# Nanobody variants against a HEPN domain-containing protein

Target, a HEPN domain-containing protein from Enterobacteriaceae: MPIDSIEFVTIAQDNLDRDSGEIGCRTAVSRAYYGMYHSCLELTGPVPRQHPLNGIFKGGTHSRLAQYMTECAELISPVNNMEIRKLGVKLKMYHKYRCDADYELNKTVTRKSAEIIISETKNLIKLVSTVKSSAA

Starting nanobody (VHH): EVQLVESGGGLVQAGGSLRLSCAASGFTVSTDVMGWYRQAPGKQRVVVASILRSGRTNYPDSVKGRFTISRDNAKNTVYLQMNSLKPEDTAVYYCAKLNSRRGRNTYHWGQGTQVTVSS

Backbone model:
Amino acid sequence: MPIDSIEFVTIAQDNLDRDSGEIGCRTAVSRAYYGMYHSCLELTGPVPRQHPLNGIFKGGTHSRLAQYMTECAELISPVNNMEIRKLGVKLKMYHKYRCDADYELNKTVTRKSAEIIISETKNLIKLVSTVKSSAA
Amino acid sequence: EVQLVESGGGLVQAGGSLRLSCAASGFTVSTDVMGWYRQAPGKQRVVVASILRSGRTNYPDSVKGRFTISRDNAKNTVYLQMNSLKPEDTAVYYCAKLNSRRGRNTYHWGQGTQVTVSS
Repeated sequence: MPIDSIEFVTIAQDNLDRDSGEIGCRTAVSRAYYGMYHSCLELTGPVPRQHPLNGIFKGGTHSRLAQYMTECAELISPVNNMEIRKLGVKLKMYHKYRCDADYELNKTVTRKSAEIIISETKNLIKLVSTVKSSAA
Repeated sequence: EVQLVESGGGLVQAGGSLRLSCAASGFTVSTDVMGWYRQAPGKQRVVVASILRSGRTNYPDSVKGRFTISRDNAKNTVYLQMNSLKPEDTAVYYCAKLNSRRGRNTYHWGQGTQVTVSS
């Protein structure tokens, strides 16, 4: 394994600690988001090519993962379906924050938003570890 | 052992209706995600209806408003009501039990029932 999802969180936190300016916050949001994205993939496994319940996913890779989590949670895990749905909604929201941080030079990206995404990604990584260890 | 047995297929004129049934054994239909799929000759098998454990239903746009999935838990049976049938609906229809294992969808299929819609 070249890297794992916790390494995205580590670099996000390092950027936030080292640079109090706008670019540090943007970098932290971007890196934390990918930590969340990959943690969600570990939780769900590969997203099917076709939407298993209605045939069609809309949009690109990030949108498809969020749709899979929000619309197919009961198929992914009956026991954890409410949590998976909530995570899918969050992933969609933080994907927009990442897009703003990466592409929207005229928008403000706050330190607080970076802190929230880092914190939520850490919690998700713990959840994924718990779910994987109990699935054996 | 999981078994799914479809019935109710046949020949019908365009604009007509059919009701397909899927009798299940080896599991309880209300505890799983169930679906109806169809396969025309030379084409991939595609979903036309699904019903979640909660009872929520999903349909692709091509059949929405015309097809209805339902279940009768007392009879352990899943239904597909097909209205306003078109020649494009001609296919073998399959009942399926859907699961996800390690992030992969797995299917238990019935034998299929032929639906033929004549113009």

The site spans target loop residues from Gly45 to Gly55 and a helical surface that includes Tyr68, Glu71, Glu74, Leu75 and Arg85. Initially, the binder's CDR2 and framework surround target Leu53, CDR2 also reaches Glu74, and CDR3 covers Leu75. Numbering is sequential along each chain, without an antibody scheme. All structures, and every verdict on whether an edit helps or harms binding, are computed rather than measured.

## N105D

With N105D in CDR3, the candidate is predicted to bind about as well as the start, which remains the running best. Binder Asn105 only grazes target Pro48, Pro52, Tyr68 and Leu75, so there may be little to lose. The aspartate variant cannot be placed reliably, leaving its contacts unknown.

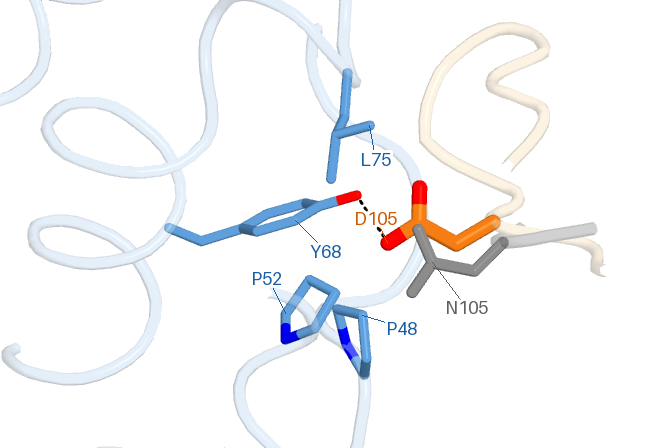
N105D, with the old side chain in gray, the new one in orange, and target Pro48, Pro52, Tyr68 and Leu75 in blue. Each close-up shows one of several predicted models, with close polar atoms joined by dashes; the text follows the consensus of the predictions, so the two can differ.

## V33T and N58F

Combining V33T in CDR1 with N58F in CDR2 makes binding more likely, by the model, and both edits are carried forward. Binder Thr33 rests against target Leu75, whereas valine only brushed Leu53. Binder Phe58 keeps the asparagine's contact with target Leu53 and extends to Glu71. Elsewhere, binder Asp61 gains a salt bridge to target Lys58, while binder Tyr37 and Arg53 lose hydrogen bonds to the target backbone. The aromatic ring plausibly buries more surface, but neither edit can be credited alone.

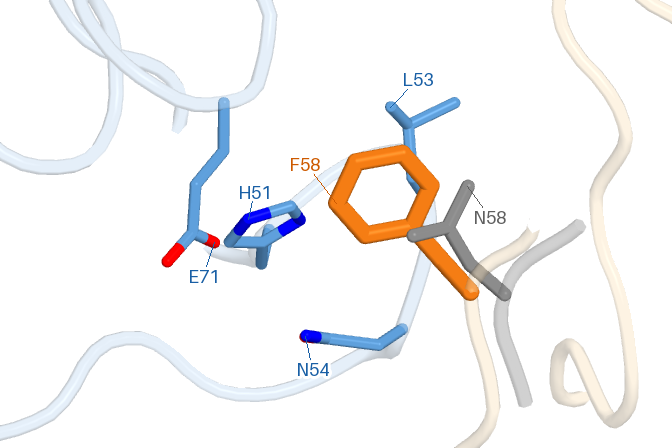
N58F beside target His51, Leu53, Asn54 and Glu71.

## S50I

The CDR2 edit S50I gives a candidate predicted to bind far worse than the running best. Binder Ser50 lies against target Leu53 and hydrogen-bonds to its backbone. Isoleucine removes the hydroxyl and adds branched bulk, probably more than the space allows, and no dependable complex emerges.

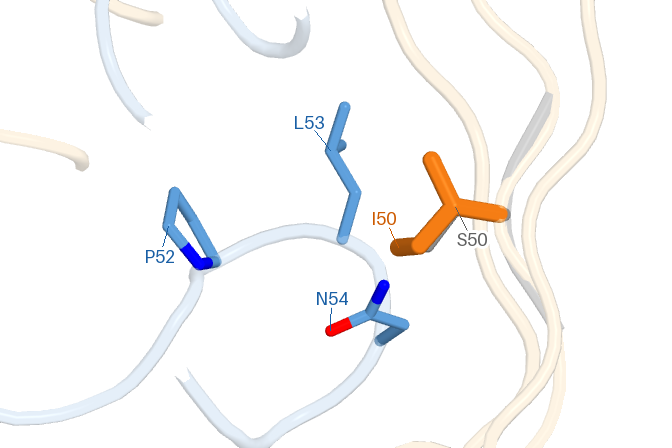
S50I laid onto the earlier design's pose, near target Pro52, Leu53 and Asn54.

## S50W and Y59N

A candidate carrying S50W and Y59N, both in CDR2, is far less likely to bind, by the model. Its placement is uncertain. Tryptophan is unlikely to fit where serine meets the backbone of target Leu53, although replacing binder Tyr59, which skims target Asn54, may also contribute.

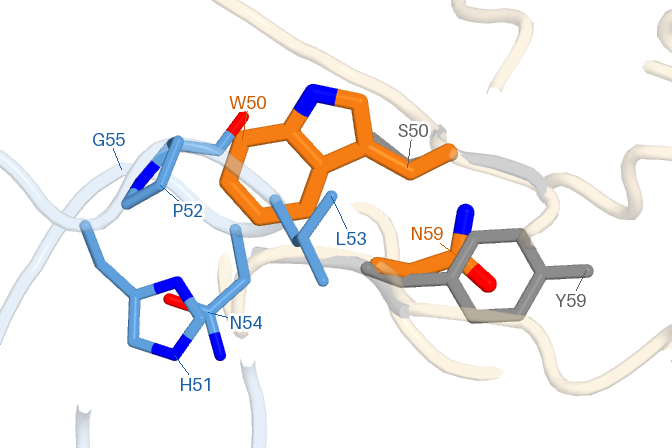
S50W and Y59N laid onto the earlier design's pose, along target His51 to Gly55.

## D32N and N105M

Together, D32N in CDR1 and N105M in CDR3 yield better predicted binding and a new running best. Binder Asn105 only brushed target Pro52, whereas methionine lies against Pro48, Pro52 and Leu75, a nonpolar patch suited to a flexible, hydrophobic side chain. Binder Tyr37 regains its bond to the target Pro52 backbone, and binder Asp61 loses its salt bridge. Binder position 32 has no lasting contact before or after, but removing its charge could still matter, so the gain belongs to the pair.

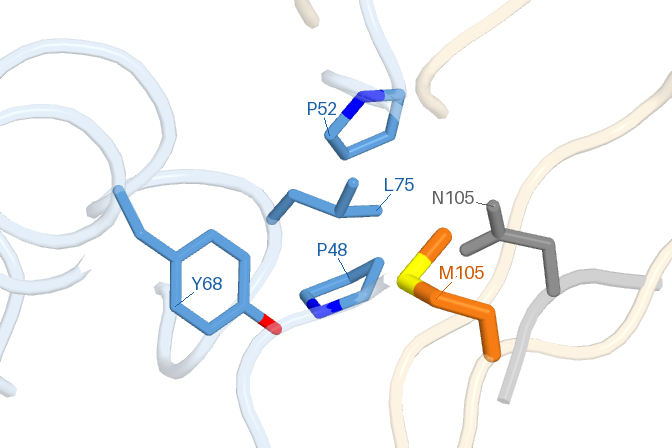
N105M among target Pro48, Pro52, Tyr68 and Leu75.

## S50Y and S100L

Predicted binding is far worse with S50Y in CDR2 and S100L in CDR3. In the running best, binder Ser50 bonds to the target Leu53 backbone and binder Ser100 sits against target Leu75. The candidate has no trustworthy pose. Crowding by tyrosine would agree with S50I, though the leucine's effect cannot be separated.

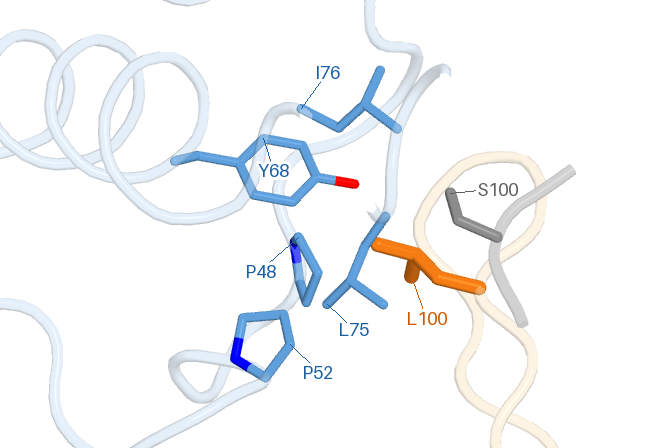
S100L with target Pro48, Pro52, Tyr68, Leu75 and Ile76.

## R53S

With R53S in CDR2, the candidate is predicted to bind better and becomes the running best. Binder Arg53 leaned on target Pro78, while serine only just reaches Glu74. Nearby, binder Ser54 settles against target Glu74, and binder Arg56 gains hydrogen bonds to the backbone of target Thr70 and Glu71.

In exchange, the binder loses the Tyr37 bond to target Pro52, the Ser54 backbone bond to target Glu74 and the close fit of Leu98 on target Leu75. The smaller side chain may help indirectly, by letting CDR2 seat differently on the helical surface.

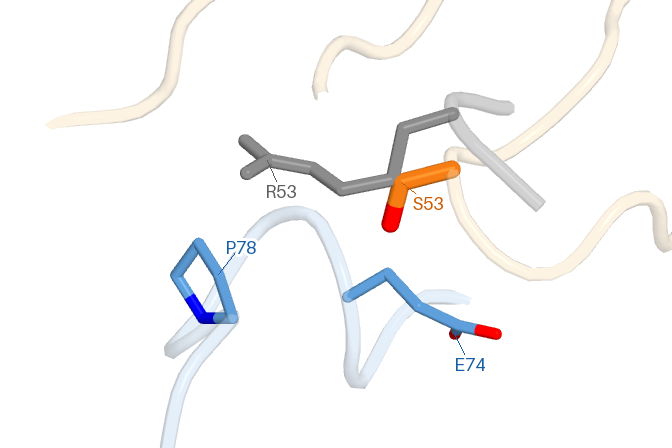
R53S near target Glu74 and Pro78.

## S50R and S100T

By the model, S50R in CDR2 with S100T in CDR3 leaves the nanobody far less likely to bind. No reliable pose shows what becomes of the hydrogen bonds from binder Ser50 to target Leu53 and from binder Ser100 to target Tyr68. Threonine retains a hydroxyl, so the long, charged arginine is the likelier cause, though it is not isolated.

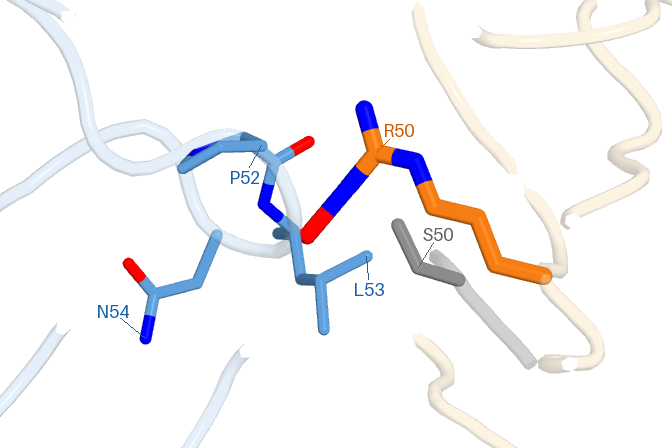
S50R beside target Pro52, Leu53 and Asn54.

## L52N and R56Q

The CDR2 pair L52N and R56Q produces a candidate predicted to bind far worse. Binder Leu52 normally lies between target Leu53 and Glu74, while binder Arg56 forms a salt bridge with target Glu74 alongside its backbone bonds. The amides give up both hydrophobic surface and positive charge, which may be why no convincing complex forms.

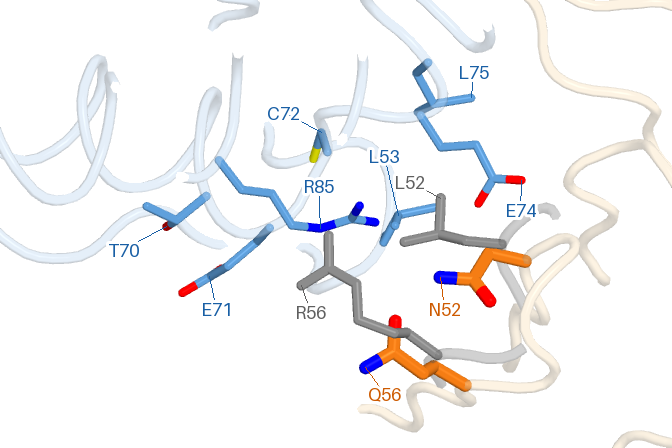
R56Q and L52N with target residues including Leu53, Thr70, Glu71, Glu74 and Arg85.

## S50T and G103E

Introducing S50T in CDR2 and G103E in CDR3 makes binding far less likely, by the model. Threonine preserves the serine's contacts with target Leu53, including the hydrogen bond. Binder Glu103 presses against target Gly45 and Pro46, where glycine made only glancing contact. Binder Tyr37 and Leu98 regain contacts, but binder Arg56 loses its bonds to the target backbone and binder Ser54 eases off target Glu74. Either edit might cause this shift in CDR2.

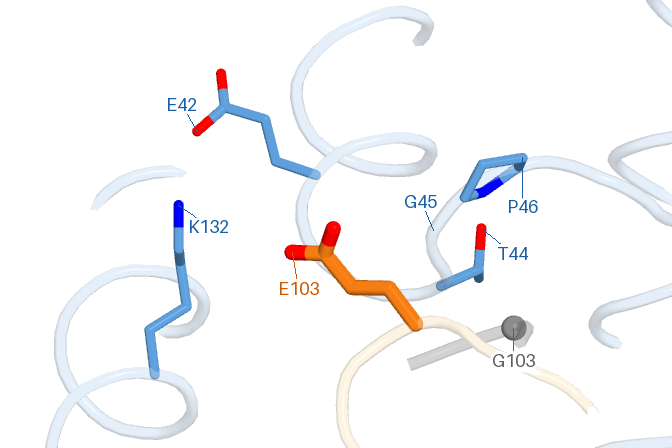
G103E, with the old binder laid onto the new pose, near target Thr44, Gly45 and Pro46.

## S54N

The candidate with S54N in CDR2 is predicted to bind worse. Binder Ser54 hydrogen-bonds to target Glu74 and sits against it, whereas the longer asparagine merely skims Glu74 and Arg85. Binder Thr33 and Ser53 pick up bonds to target Glu74, but these apparently do not compensate for binder Arg56 releasing target Thr70 and Glu71.

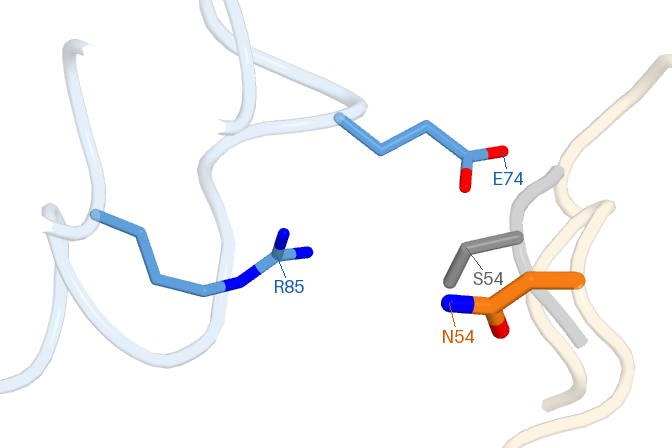
S54N near target Glu74 and Arg85.

## S53T

S53T, also in CDR2, makes the nanobody less likely to bind, by the model. Threonine hydrogen-bonds to target Glu74 through both side chain and backbone, where serine hardly made contact. However, binder Arg56 loses its salt bridge to target Glu74 and its fit against Glu71. The new bonds seem to displace more valuable interactions.

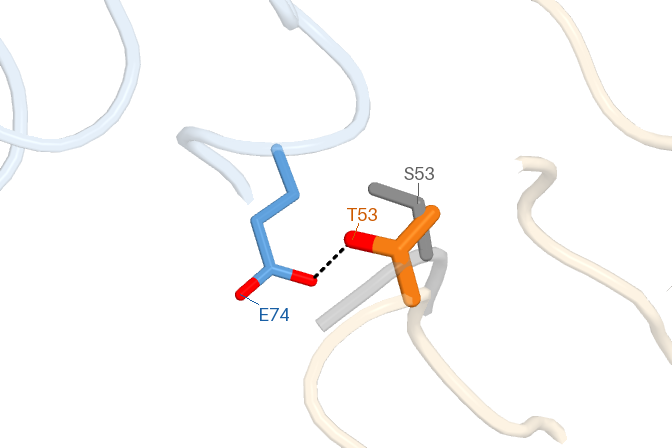
S53T beside target Glu74.

## R56H and N99Q

With R56H in CDR2 and N99Q in CDR3, predicted binding is far worse. Histidine, shorter and mostly neutral, sustains none of the arginine's contacts with target Thr70, Glu71, Glu74 and Arg85. Binder Phe58 also slips from target Glu71 and binder Ser100 loses its bond to target Tyr68, despite new contacts with the target loop. Binder position 99 only grazes target Leu75 in either form, which points to R56H without proving it responsible.

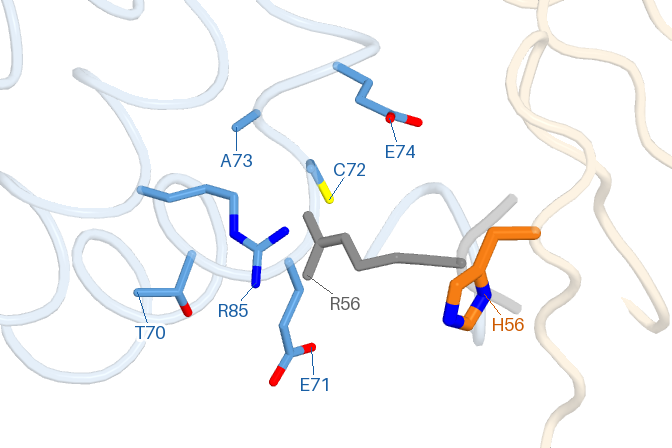
R56H facing target Thr70 to Glu74 and Arg85.

## T33V and L98Y

A candidate with T33V in CDR1 and L98Y in CDR3 is about equally likely to bind, by the model, so the running best stands. Binder Val33 keeps the contact with target Leu75 and adds Glu74. Binder Tyr98 fits against target Pro52, Leu53 and Leu75, which leucine only brushed, and bonds to the Pro52 backbone. Binder Leu52 and Ser54 lose contacts with target Glu74 as binder Ser53 gains them, so gains and losses may cancel.

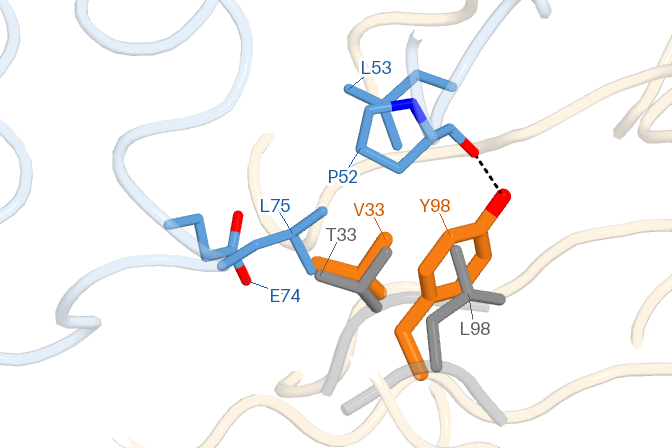
L98Y and T33V with target Pro52, Leu53, Glu74 and Leu75.

## L52H and R56I

The model rates the CDR2 combination of L52H and R56I far less likely to bind. Its pose is unresolved. Histidine puts a polar ring where leucine met target Leu53 and Glu74, and isoleucine can supply neither the arginine's salt bridge nor its hydrogen bonds. Either loss could explain the result.

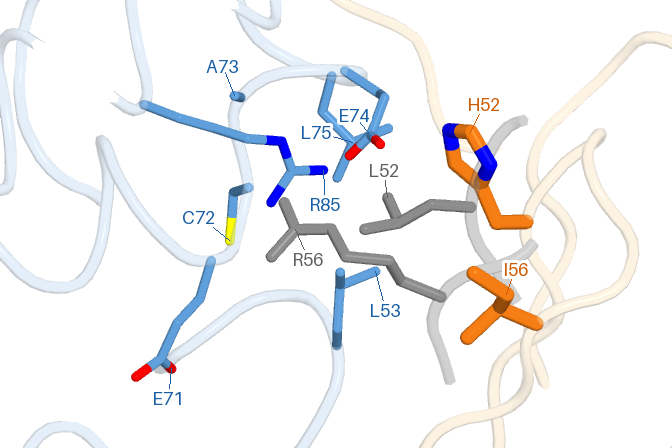
R56I and L52H near target Leu53, Glu71 to Leu75, and Arg85.

## L52F and M105I

L52F in CDR2 and M105I in CDR3 give a candidate predicted to bind worse. Binder Phe52 adds target Cys72 and Leu75 to the leucine's contacts, while binder Ile105 keeps target Pro52 but trades Leu75 for Pro48. Although CDR3 gains hydrogen bonds, binder Ser50 loses its hold on target Leu53 and binder Arg56 its bond to target Thr70. The larger ring may wedge CDR2 away, but the isoleucine could share responsibility.

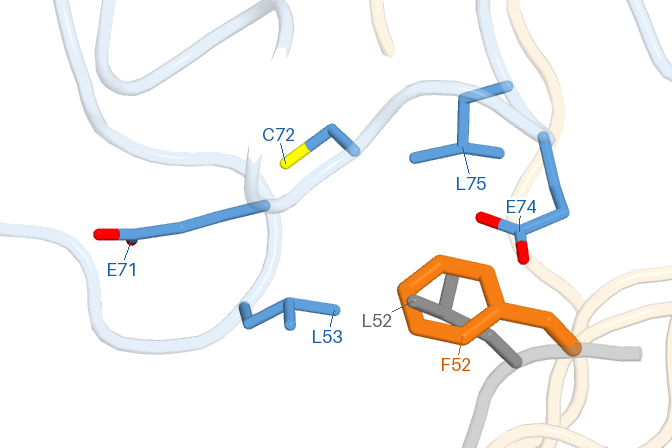
L52F among target Leu53, Glu71, Cys72, Glu74 and Leu75.

## R102H

R102H in CDR3 leaves predicted binding essentially unchanged and is not carried forward. Binder Arg102 skims target Thr44, Gly45 and Pro46, while histidine rests on Gly45. This edge of the site appears indifferent to the exchange.

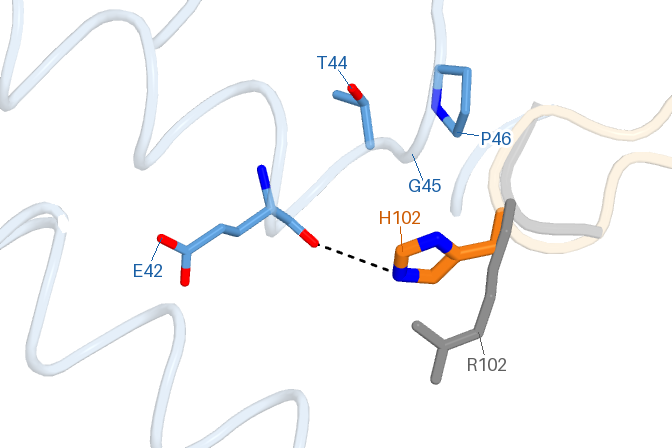
R102H near target Glu42, Thr44, Gly45 and Pro46.

## D32N, V33T, R53S, N58F and N105M together

The best design overall carries these five edits and is predicted to bind far better than the start. Its interface is modelled with moderate confidence.

Final sequence: EVQLVESGGGLVQAGGSLRLSCAASGFTVSTNTMGWYRQAPGKQRVVVASILSSGRTFYPDSVKGRFTISRDNAKNTVYLQMNSLKPEDTAVYYCAKLNSRRGRMTYHWGQGTQVTVSS

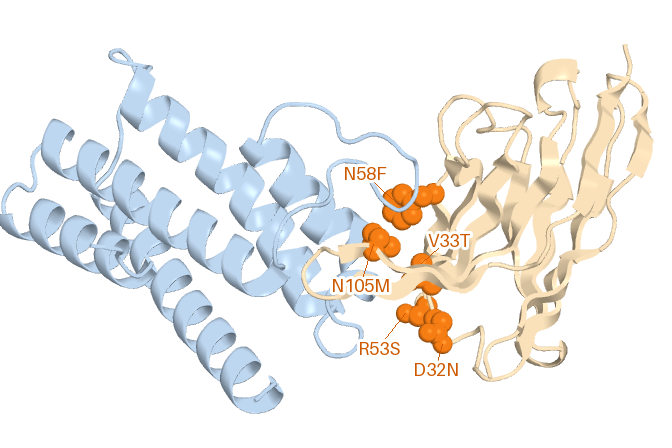
The whole final complex, with the target in pale blue, the binder in pale orange and side chains that differ from the start as orange spheres.

## What the target wants from a binder

The predictions favor an interface carried by CDR2. Around target Leu53, they prefer a small hydroxyl at binder Ser50, accompanied by nonpolar Leu52 and aromatic Phe58, with framework Val47 and Pro60 against the same target loop. At target Thr70, Glu71 and Glu74, they favor the reach and charge of binder Arg56, despite nearby target Arg85, with small serines at binder positions 53 and 54. Binder Thr33, Ser100 and a flexible, hydrophobic Met105 cover target Leu75, and Ser100 also bonds to target Tyr68. The preferences at binder positions 50, 53 and 54 have support from single edits, while the others rest on paired edits or contacts alone.

The predictions argue against bulk at binder position 50, larger side chains at 53 and 54, and replacement of Leu52 or Arg56. Added contacts bring no predicted gain in these candidates when they loosen the hold of binder Ser50 or Arg56 on the target.